# Substitutions in a minibinder against a Patellogastropoda SAM domain protein

The surface covered by the starting binder was a helical stretch of the target, where leucine and tyrosine side chains lay among basic ones, together with the adjoining loops. The target was a SAM domain-containing protein from Patellogastropoda, possibly a single domain of it, and the binder had 90 residues. All structures and binding outcomes here were predicted, with no experimental measurements behind them.

Target sequence: MNTNVAKADRKANIPDCLYWSCEEVADWIEELGFSKYRDCFLNNFIDGKKLITVTSSALPNMGVSDFTHIKIITAAVRELLDIPLEDSLEFSCYRNPRLLYLQLKSKTGYTYDHMTYNAFKIQNARFLKP

Starting binder: SGFAKRLFKEFLFLVAEQVEEIREKERLLEELEEDPEENEEEIRKVRQQLIELRHNLMNLLHAGAAIFKKQGAKPFYEEAMSLIEKYRNQ

Co-folded model of the target and the binder:
């Protein structure tokens, strides 16, 4: 039938990057100027759905240890996902995790339609621990 | 749409959970205030926690209203606005 309703839902709720494959994320990292980290992202299976986990605390574990590069990459991910940089994912989870969950699910809904709040807390547990 | 309806059900669940957390803290505050001199510091901490929890509830409600307005889900938007008014007076 008419695709205009599906388009409106995507425009309102779901960033296009969430449909990216691991290869497409790796291409985006190269476009940022970080071709040397392409394999880091591929080997860690970072697709568009996992971009939310690419934080300043996660990047060193992936092999990205240059603080300047970490700042640039996390800022670029935040901009792509439309998430405030100064309230890091870890901080946002602590202060108002229900708000973060609702906003994230509204933006990722077709991908994470079956996610529950409890599953969200488990997936982000390392950001909720002291 | 089906997605909007499922998101609205989750919104209502999250609101109910946040309200329950507030009520648990209110009950704790009532217990502590039975001996206010002994519990002065804990009373102050719980009151500060309640301020933050109530702020979080209102932010959650306004976020829900904005989401459903953007989706064109008028009945869900109106329910979210009703909840905002309900909890503004509590």
């Amino acid at each position: 039938m008419n695709t205009n309703v599906a388009k409106a839902d995507r425009k309102a709720n779901i960033p296009d990057c969430l449909y990216w494959s691991c290869e497409e994320v790796a291409d985006w990292i190269e476009e940022l100027g970080f071709s040397k980290y392409r394999d880091c992202f591929l080997n860690n299976f970072i697709d568009g759905k996992k971009l939310i986990t690419v934080t300043s605390s996660a990047l060193p574990n992936m092999g990205v240890s240059d603080f300047t590069h970490i700042k640039i990459i996390t800022a670029a991910v935040r901009e792509l996902l439309d998430i405030p940089l100064e309230d890091s994912l870890e901080f946002s989870c602590y202060r108002n995790p229900r708000l973060l969950y609702l906003q994230l699910k509204s933006k990722t809904g077709y991908t994470y339609d079956h996610m529950t709040y409890n599953a969200f807390k488990i997936q982000n547990a390392r950001f909720l621990k002291p | 749409s089906g997605f909007a309806k499922r998101l609205f059900k989750e919104f209502l669940f999250l609101v109910a959970e946040q309200v329950e957390e507030i009520r648990e803290k209110e009950r704790l505050l009532e217990e502590l205030e039975e001996d206010p001199e002994e519990n002065e510091e804990e009373i102050r901490k719980v009151r500060q926690q309640l301020i933050e929890l109530r702020h979080n509830l209102m932010n959650l409600l306004h976020a829900g209203a904005a989401i459903f307005k953007k989706q064109g889900a008028k009945p869900f938007y109106e329910e979210a606005m009703s909840l905002i008014e309900k909890y503004r007076n509590q």

The binder's first two helices made the contacts. A script chose the substitutions, all in the binder, and each variant was built on and compared with the template, meaning the best design up to that point.

## Glu17Asp and Gln48Arg

Glu17, in helix 1, packed against target Arg98 and formed a salt bridge with it; Gln48, in helix 2, had no stable target contact. The pair was expected to improve binding, and this variant became the template.

The shorter Asp17 kept the salt bridge without the packing, while Arg48 made no lasting contact. As the pose shifted, binder Phe13 met target Tyr117 and binder Asn56 lost a hydrogen bond to the backbone of target Arg95. Neither substitution could be credited alone.

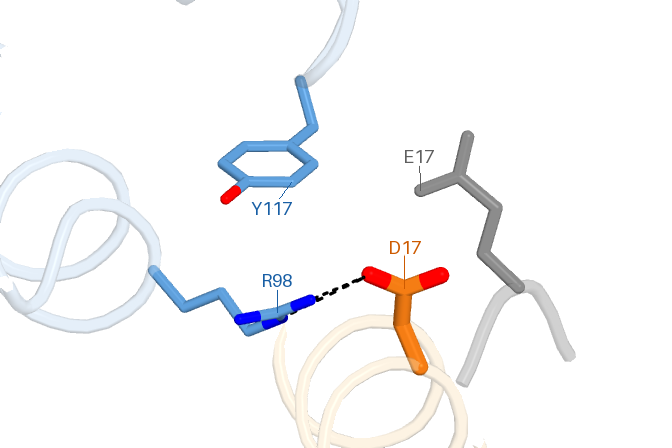
Glu17Asp with target Arg98 and Tyr117; in close-ups the old side chain is gray, the new one orange and target residues blue. Here and below, any dashes link polar atoms that lie close in one sampled model; the discussion ignores those that don't recur across predictions.

## His55Tyr and Asn56Gln

In helix 2, His55 had no stable contact, and Asn56 packed against target Asn96 and hydrogen-bonded to it through its own backbone. Carrying both substitutions, the binder was about unchanged in predicted binding, so the template stayed.

Gln56 kept those contacts and bonded to the backbone of target Arg95 in a shifted pose. Tyr55 found no partner, so the interface apparently gained little.

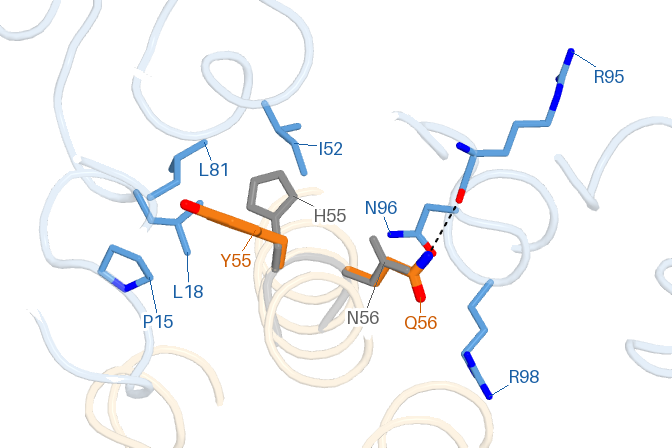
His55Tyr and Asn56Gln near target Ile52, Arg95 and Asn96, with the previous binder laid onto the new pose.

## Glu10Pro, Glu21Leu and Leu60Ile

Glu10 packed against and hydrogen-bonded to target Tyr101 and paired with Lys105. Glu21 paired with target Arg98, and Leu60 lay against Arg98 and Leu102. The binder bearing these substitutions was predicted to engage the target far less tightly than the template did.

It could not be docked reliably. Proline probably disturbed helix 1, and two acids facing basic target residues were gone.

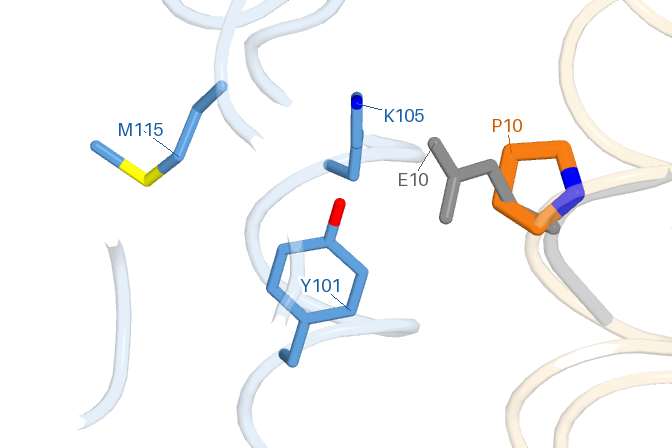
Glu10Pro with target Tyr101, Lys105 and Met115, the variant laid onto the template's pose.

## Phe13Tyr, Leu14Phe and Gln18Asp

Along helix 1, Phe13 touched target Tyr117, Gln18 touched target Arg98, and Leu14 sat among both of these and target Tyr101 and Leu102. The substitutions were expected to weaken binding greatly.

No dependable pose emerged. A rigid ring at the enclosed position 14 was a plausible cause, though it was not isolated.

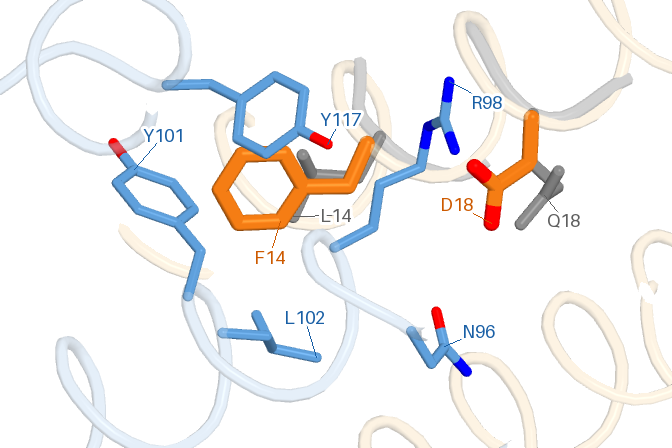
Leu14Phe and Gln18Asp near target Arg98, Tyr101, Leu102 and Tyr117, the variant laid onto the template's pose.

## Asp17Tyr and Ile51Met

Asp17 formed a salt bridge with target Arg98, while Ile51, in helix 2, had no regular contact. With these substitutions, the binder was impaired in predicted binding.

Its placement was uncertain. Tyrosine could not supply the negative charge that complemented the arginine, which may explain the loss.

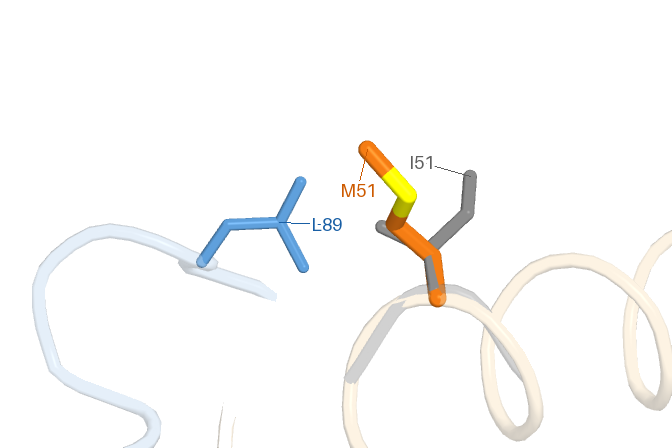
Ile51Met with target Leu89, the variant laid onto the template's pose.

## Leu7Met, Glu10Asp and Glu21Ile

Leu7 rested on target Leu102, Lys105 and Ser106. Glu10 engaged target Tyr101 and Lys105, and Glu21 paired with target Arg98. This variant was modelled as holding the target less tightly than the template.

Met7 kept the same neighbours. Asp10 retained its packing and salt bridge but lost the hydrogen bond to Tyr101, and Ile21 only grazed Arg98. The pose moved, and binder Phe3 left target Ser106. New bonds from binder Glu52 and Asn56 to target Arg95 apparently did not compensate.

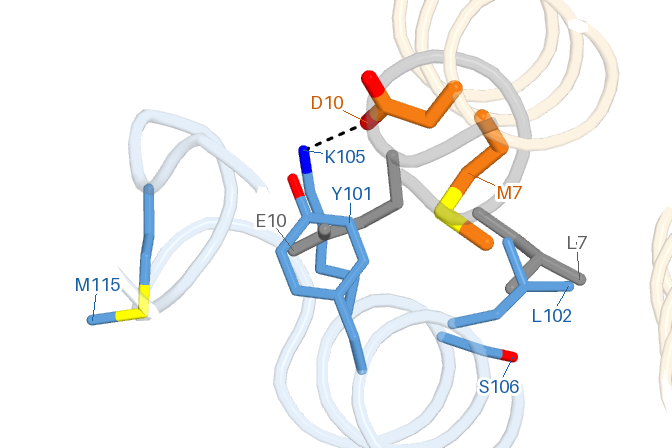
Leu7Met and Glu10Asp with target Tyr101, Leu102, Lys105 and Ser106.

## Lys45Arg and His55Tyr

Neither Lys45 nor His55, both in helix 2, consistently touched the target. The pair was expected to leave binding much as it was.

Arg45 stayed out of contact and Tyr55 merely brushed target Ile52. The shifted pose restored the bond from binder Asn56 to the backbone of target Arg95, without evident benefit.

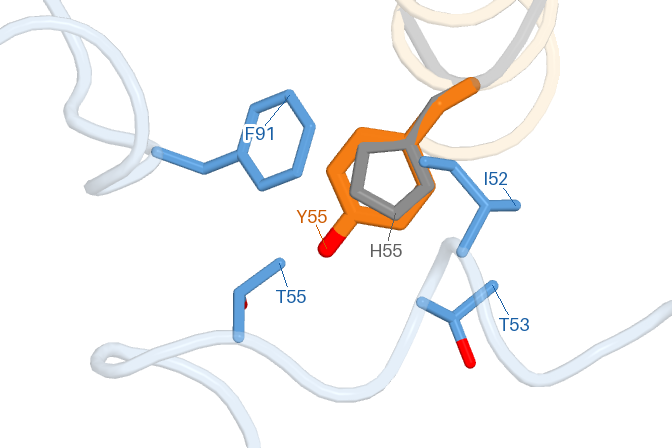
His55Tyr near target Ile52, Thr53, Thr55 and Phe91, with the previous binder laid onto the new pose.

## Leu7Trp, Asp17Trp and Ile51Tyr

Leu7 lay against target Leu102, Lys105 and Ser106, Asp17 paired with target Arg98, and Ile51 had no stable partner. Carrying these aromatics, the binder was severely impaired in predicted binding.

The pose was unresolved. Tryptophan may have crowded position 7, where slimmer methionine had fitted, and position 17 again lost its charge.

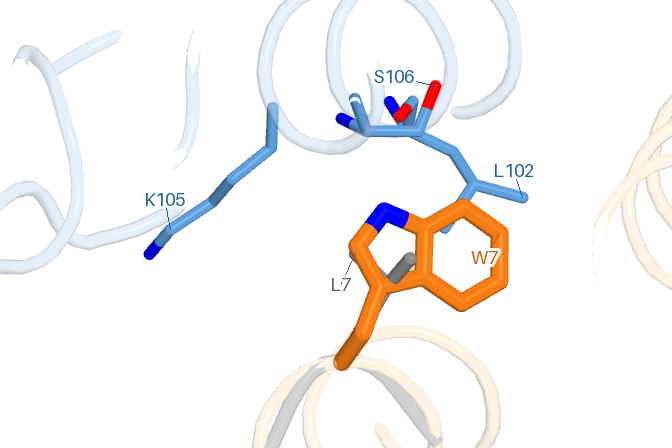
Leu7Trp with target Leu102, Lys105 and Ser106, the variant laid onto the template's pose.

## Leu14Phe and Ala63Tyr

Leu14 nestled among target Arg98, Tyr101, Leu102 and Tyr117, while Ala63, in helix 2, lightly touched target Leu99 and Gln103. The resulting binder was predicted to engage the target much less tightly than the template.

No reliable complex was obtained. This second loss with Leu14Phe strengthened the suspicion of crowding there, although the bulk of Tyr63 could also have interfered.

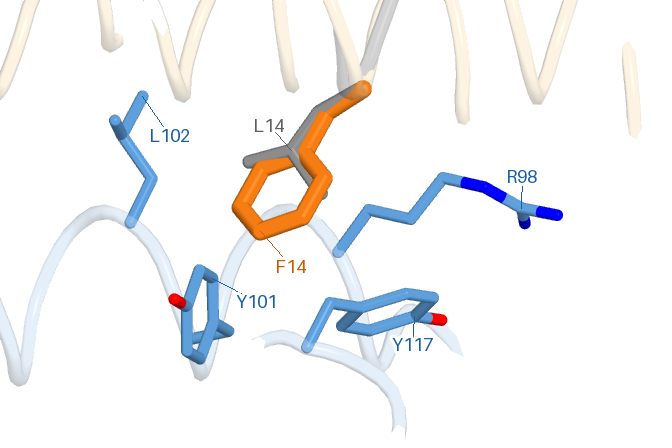
Leu14Phe with target Arg98, Tyr101, Leu102 and Tyr117, the variant laid onto the template's pose.

## Glu52Ile and Ile67Arg

In helix 2, Glu52 grazed target Arg95, and Ile67 packed against target Leu102 and Ser106. These substitutions were expected to leave binding about level, and were not carried forward.

Ile52 reached target Phe91, while Arg67 hydrogen-bonded to Ser106 but left Leu102. In the shifted pose, binder Arg48 and His55 gained packing and binder Phe3 lost target Gly109. Gains and losses seemed to cancel.

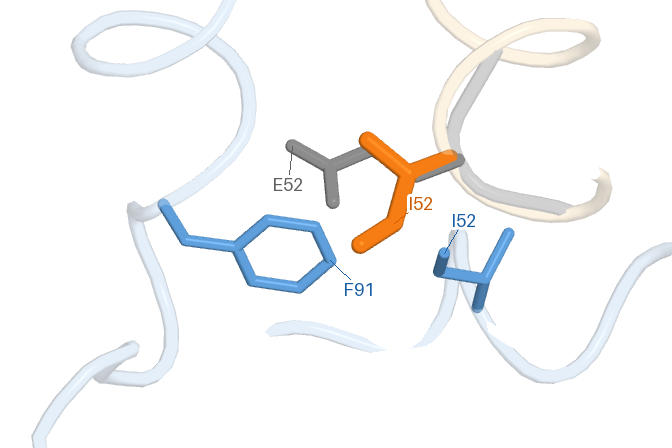
Glu52Ile near target Ile52 and Phe91, with the previous binder laid onto the new pose.

## Glu52Gln and Asn59His

Both helix 2 residues made only glancing contacts, Glu52 with target Arg95 and Asn59 with target Asn96 and Leu99. Carrying the pair, the binder was essentially unchanged in predicted binding.

Gln52 remained marginal, His59 packed against Leu99, and binder Asn56 regained its bond to the Arg95 backbone as the pose moved. These additions were presumably too small to matter.

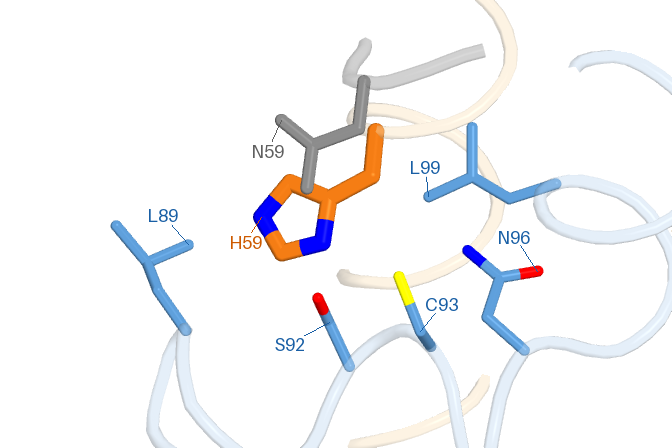
Asn59His with target Ser92, Cys93, Asn96 and Leu99.

## Leu14Val and Leu60Phe

Both leucines touched target Arg98 and Leu102, and Leu14 also reached target Tyr101 and Tyr117. This variant was predicted to bind less tightly than the template.

It had no trustworthy pose. Valine may have underfilled the site, or Phe60 overfilled its own. With variants both smaller and larger at position 14 faring poorly, leucine's shape appeared to suit it.

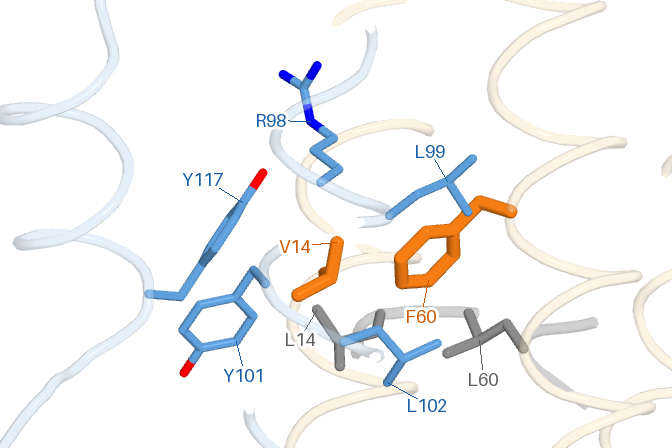
Leu14Val and Leu60Phe with target Arg98, Leu99, Tyr101, Leu102 and Tyr117.

## Gln18Leu, Glu31Ile and Asn89Ser

Gln18 packed against target Arg98; Glu31, in helix 1, and Asn89, in a loop, had no lasting contacts. The substitutions were expected to leave binding roughly as it was.

Leu18 preserved the packing, suggesting that this contact did not need an amide, and the other two stayed off the target. Binder Glu52 and Asn56 gained bonds to target Arg95 with no clear effect.

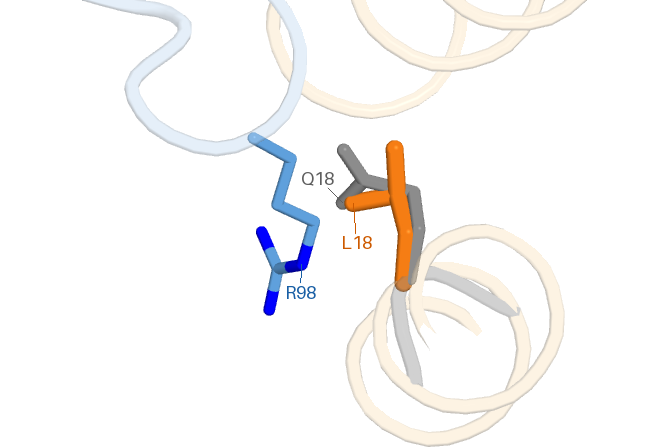
Gln18Leu near target Arg98, with the previous binder laid onto the new pose.

## His55Tyr, Asn59Asp and His62Phe

On successive turns of helix 2, His55 and His62 lacked stable contacts, and Asn59 skimmed target Asn96 and Leu99. Carrying all three substitutions, the binder was greatly improved in predicted binding and became the template.

The pose shifted onto an additional patch. Tyr55 packed among target Ile52, Val54, Thr55, Val77, Arg78, Leu81 and Ile83, and hydrogen-bonded to the Val54 backbone. Asp59 hydrogen-bonded to target Thr55 and Ser57 and packed against Thr55 and Leu99. Phe62 covered target Ser57 and Ala58, and the previously introduced Arg48 formed a salt bridge with target Asp82.

His55Tyr had done little in two earlier variants. Asp59, Phe62 or both therefore probably helped seat the tyrosine, whose ring and hydroxyl suited a mostly nonpolar pocket with an accessible backbone.

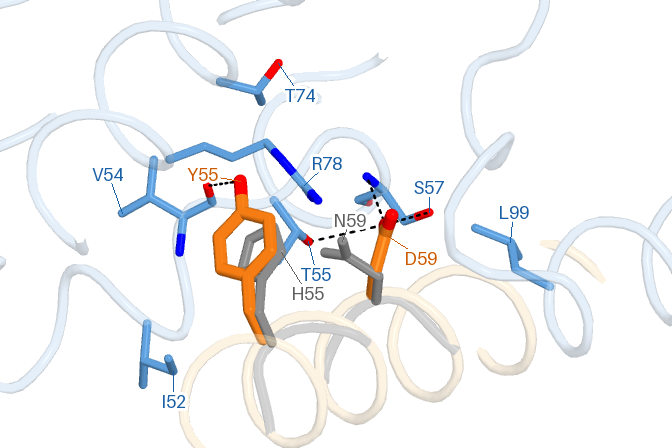
His55Tyr and Asn59Asp near target Ile52, Val54, Thr55, Ser57, Arg78 and Leu99, with the previous binder laid onto the new pose.

## Gln18Asn and Phe62His

Gln18 lay against target Arg98, and Phe62 against target Ser57 and Ala58. The binder bearing this pair was predicted to engage the target far less tightly than the template.

Asn18 kept its contact, but His62 had no stable one. As the pose changed, binder Arg48 lost target Asp82 and binder Ile51 lost target Ile83. The phenyl ring may have been steadying helix 2.

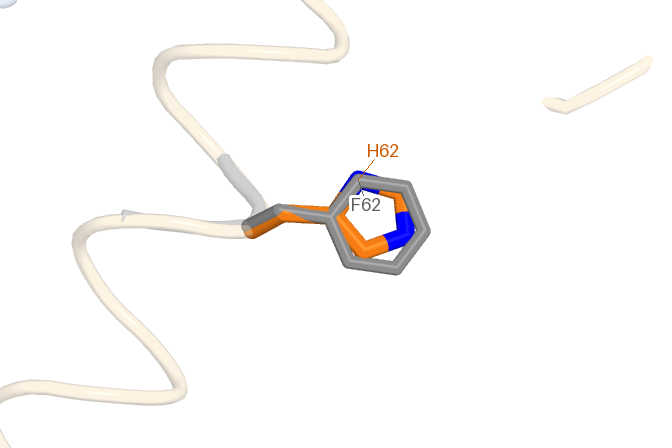
Phe62His, with the previous binder laid onto the new pose and no target residue close enough to draw.

## Leu50Ile, Asn56Gln and Phe62His

Leu50, in helix 2, had no regular contact. Asn56 engaged target Asn96 and the backbone of Arg95, and Phe62 covered target Ser57 and Ala58. The substitutions were expected to weaken binding sharply.

Ile50 stayed clear, and Gln56 and His62 kept their predecessors' partners. However, binder Tyr55 lost target Val54 and Val77, and binder Glu52 lost target Pro84, suggesting a looser fit around the pocket.

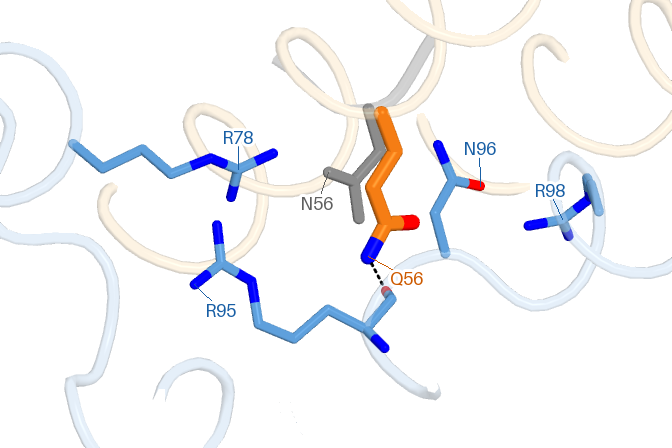
Asn56Gln with target Arg78, Arg95, Asn96 and Arg98.

## Phe13Arg and Asn56Gln

Phe13 packed against target Tyr117, and Asn56 bonded to target Arg95 and Asn96. With both replaced, the binder was strongly impaired in predicted binding.

Arg13 made no stable contact, and Gln56 lost the backbone hydrogen bond to Asn96. In the altered pose, binder Glu10 left target Lys105 and binder Arg48 stopped packing against target Asp82. Losing the aromatic contact was a likely cause, but Gln56 could have contributed despite being tolerated on the earlier template.

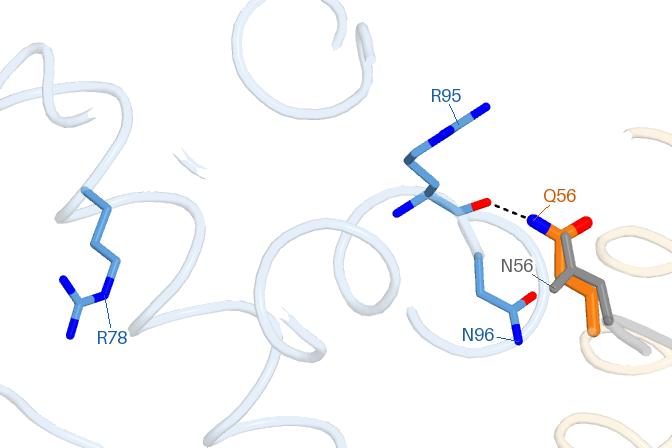
Asn56Gln with target Arg78, Arg95 and Asn96.

## Gln18Phe, Asn56Gln and Phe62His

Gln18 touched target Arg98, Asn56 engaged target Arg95 and Asn96, and Phe62 lay on target Ser57 and Ala58. This variant was modelled as binding much less tightly than the template.

All three replacements kept those partners, yet binder Arg48, Glu52 and Tyr55 lost packing against target Asp82, Pro84 and Leu81, respectively. Every variant reverting Phe62 to the more polar histidine had lost heavily, which implicated that position, although it was never changed alone.

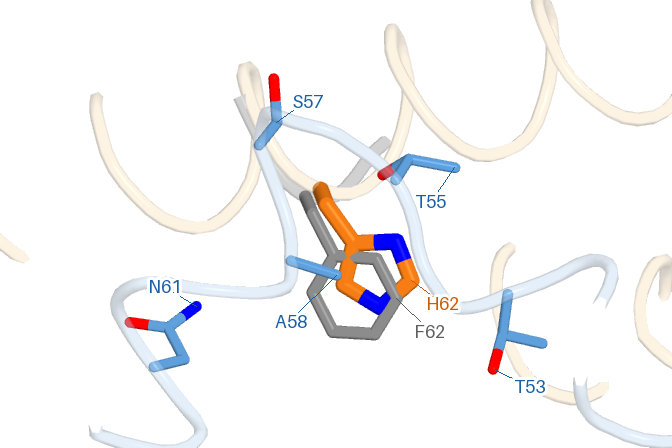
Phe62His with target Thr53, Thr55, Ser57, Ala58 and Asn61.

## What the target wanted from a binder

The best design carried Glu17Asp, Gln48Arg, His55Tyr, Asn59Asp and His62Phe. It was predicted to bind far better than the starting binder, with a confidently modelled interface.

Final binder: SGFAKRLFKEFLFLVADQVEEIREKERLLEELEEDPEENEEEIRKVRRQLIELRYNLMDLLFAGAAIFKKQGAKPFYEEAMSLIEKYRNQ

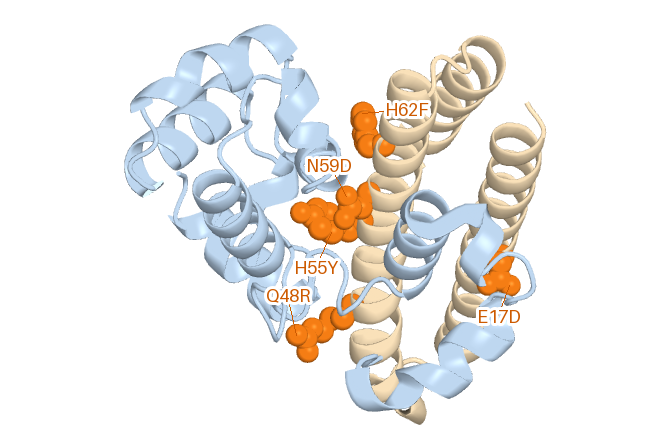
The whole final complex, with the target pale blue, the binder pale orange and side chains differing from the start as orange spheres.

Around target Leu102, the predictions favored aliphatic side chains, as in binder Leu7, Leu14 and Leu60, with Phe13 against target Tyr117. They favored acids beside that core: Glu10, which reached both target Tyr101 and Lys105, and Asp17 and Glu21 facing target Arg98.

The largest predicted gain came from engaging a second patch with a cooperating set of helix 2 residues. Tyr55 filled the mostly nonpolar pocket, Asp59 bonded to the hydroxyl-bearing target Thr55 and Ser57, and Phe62 covered target Ala58. Binder Arg48 added a charge pair with target Asp82.

The predictions argued against proline in helix 1, removing the acids, large rings at positions 7, 14, 60 or 63, valine at 14, arginine at 13 and histidine at 62. Glutamine at 56 was also suspect once the second patch was engaged. Each of these cautions rested on substitutions made in combination.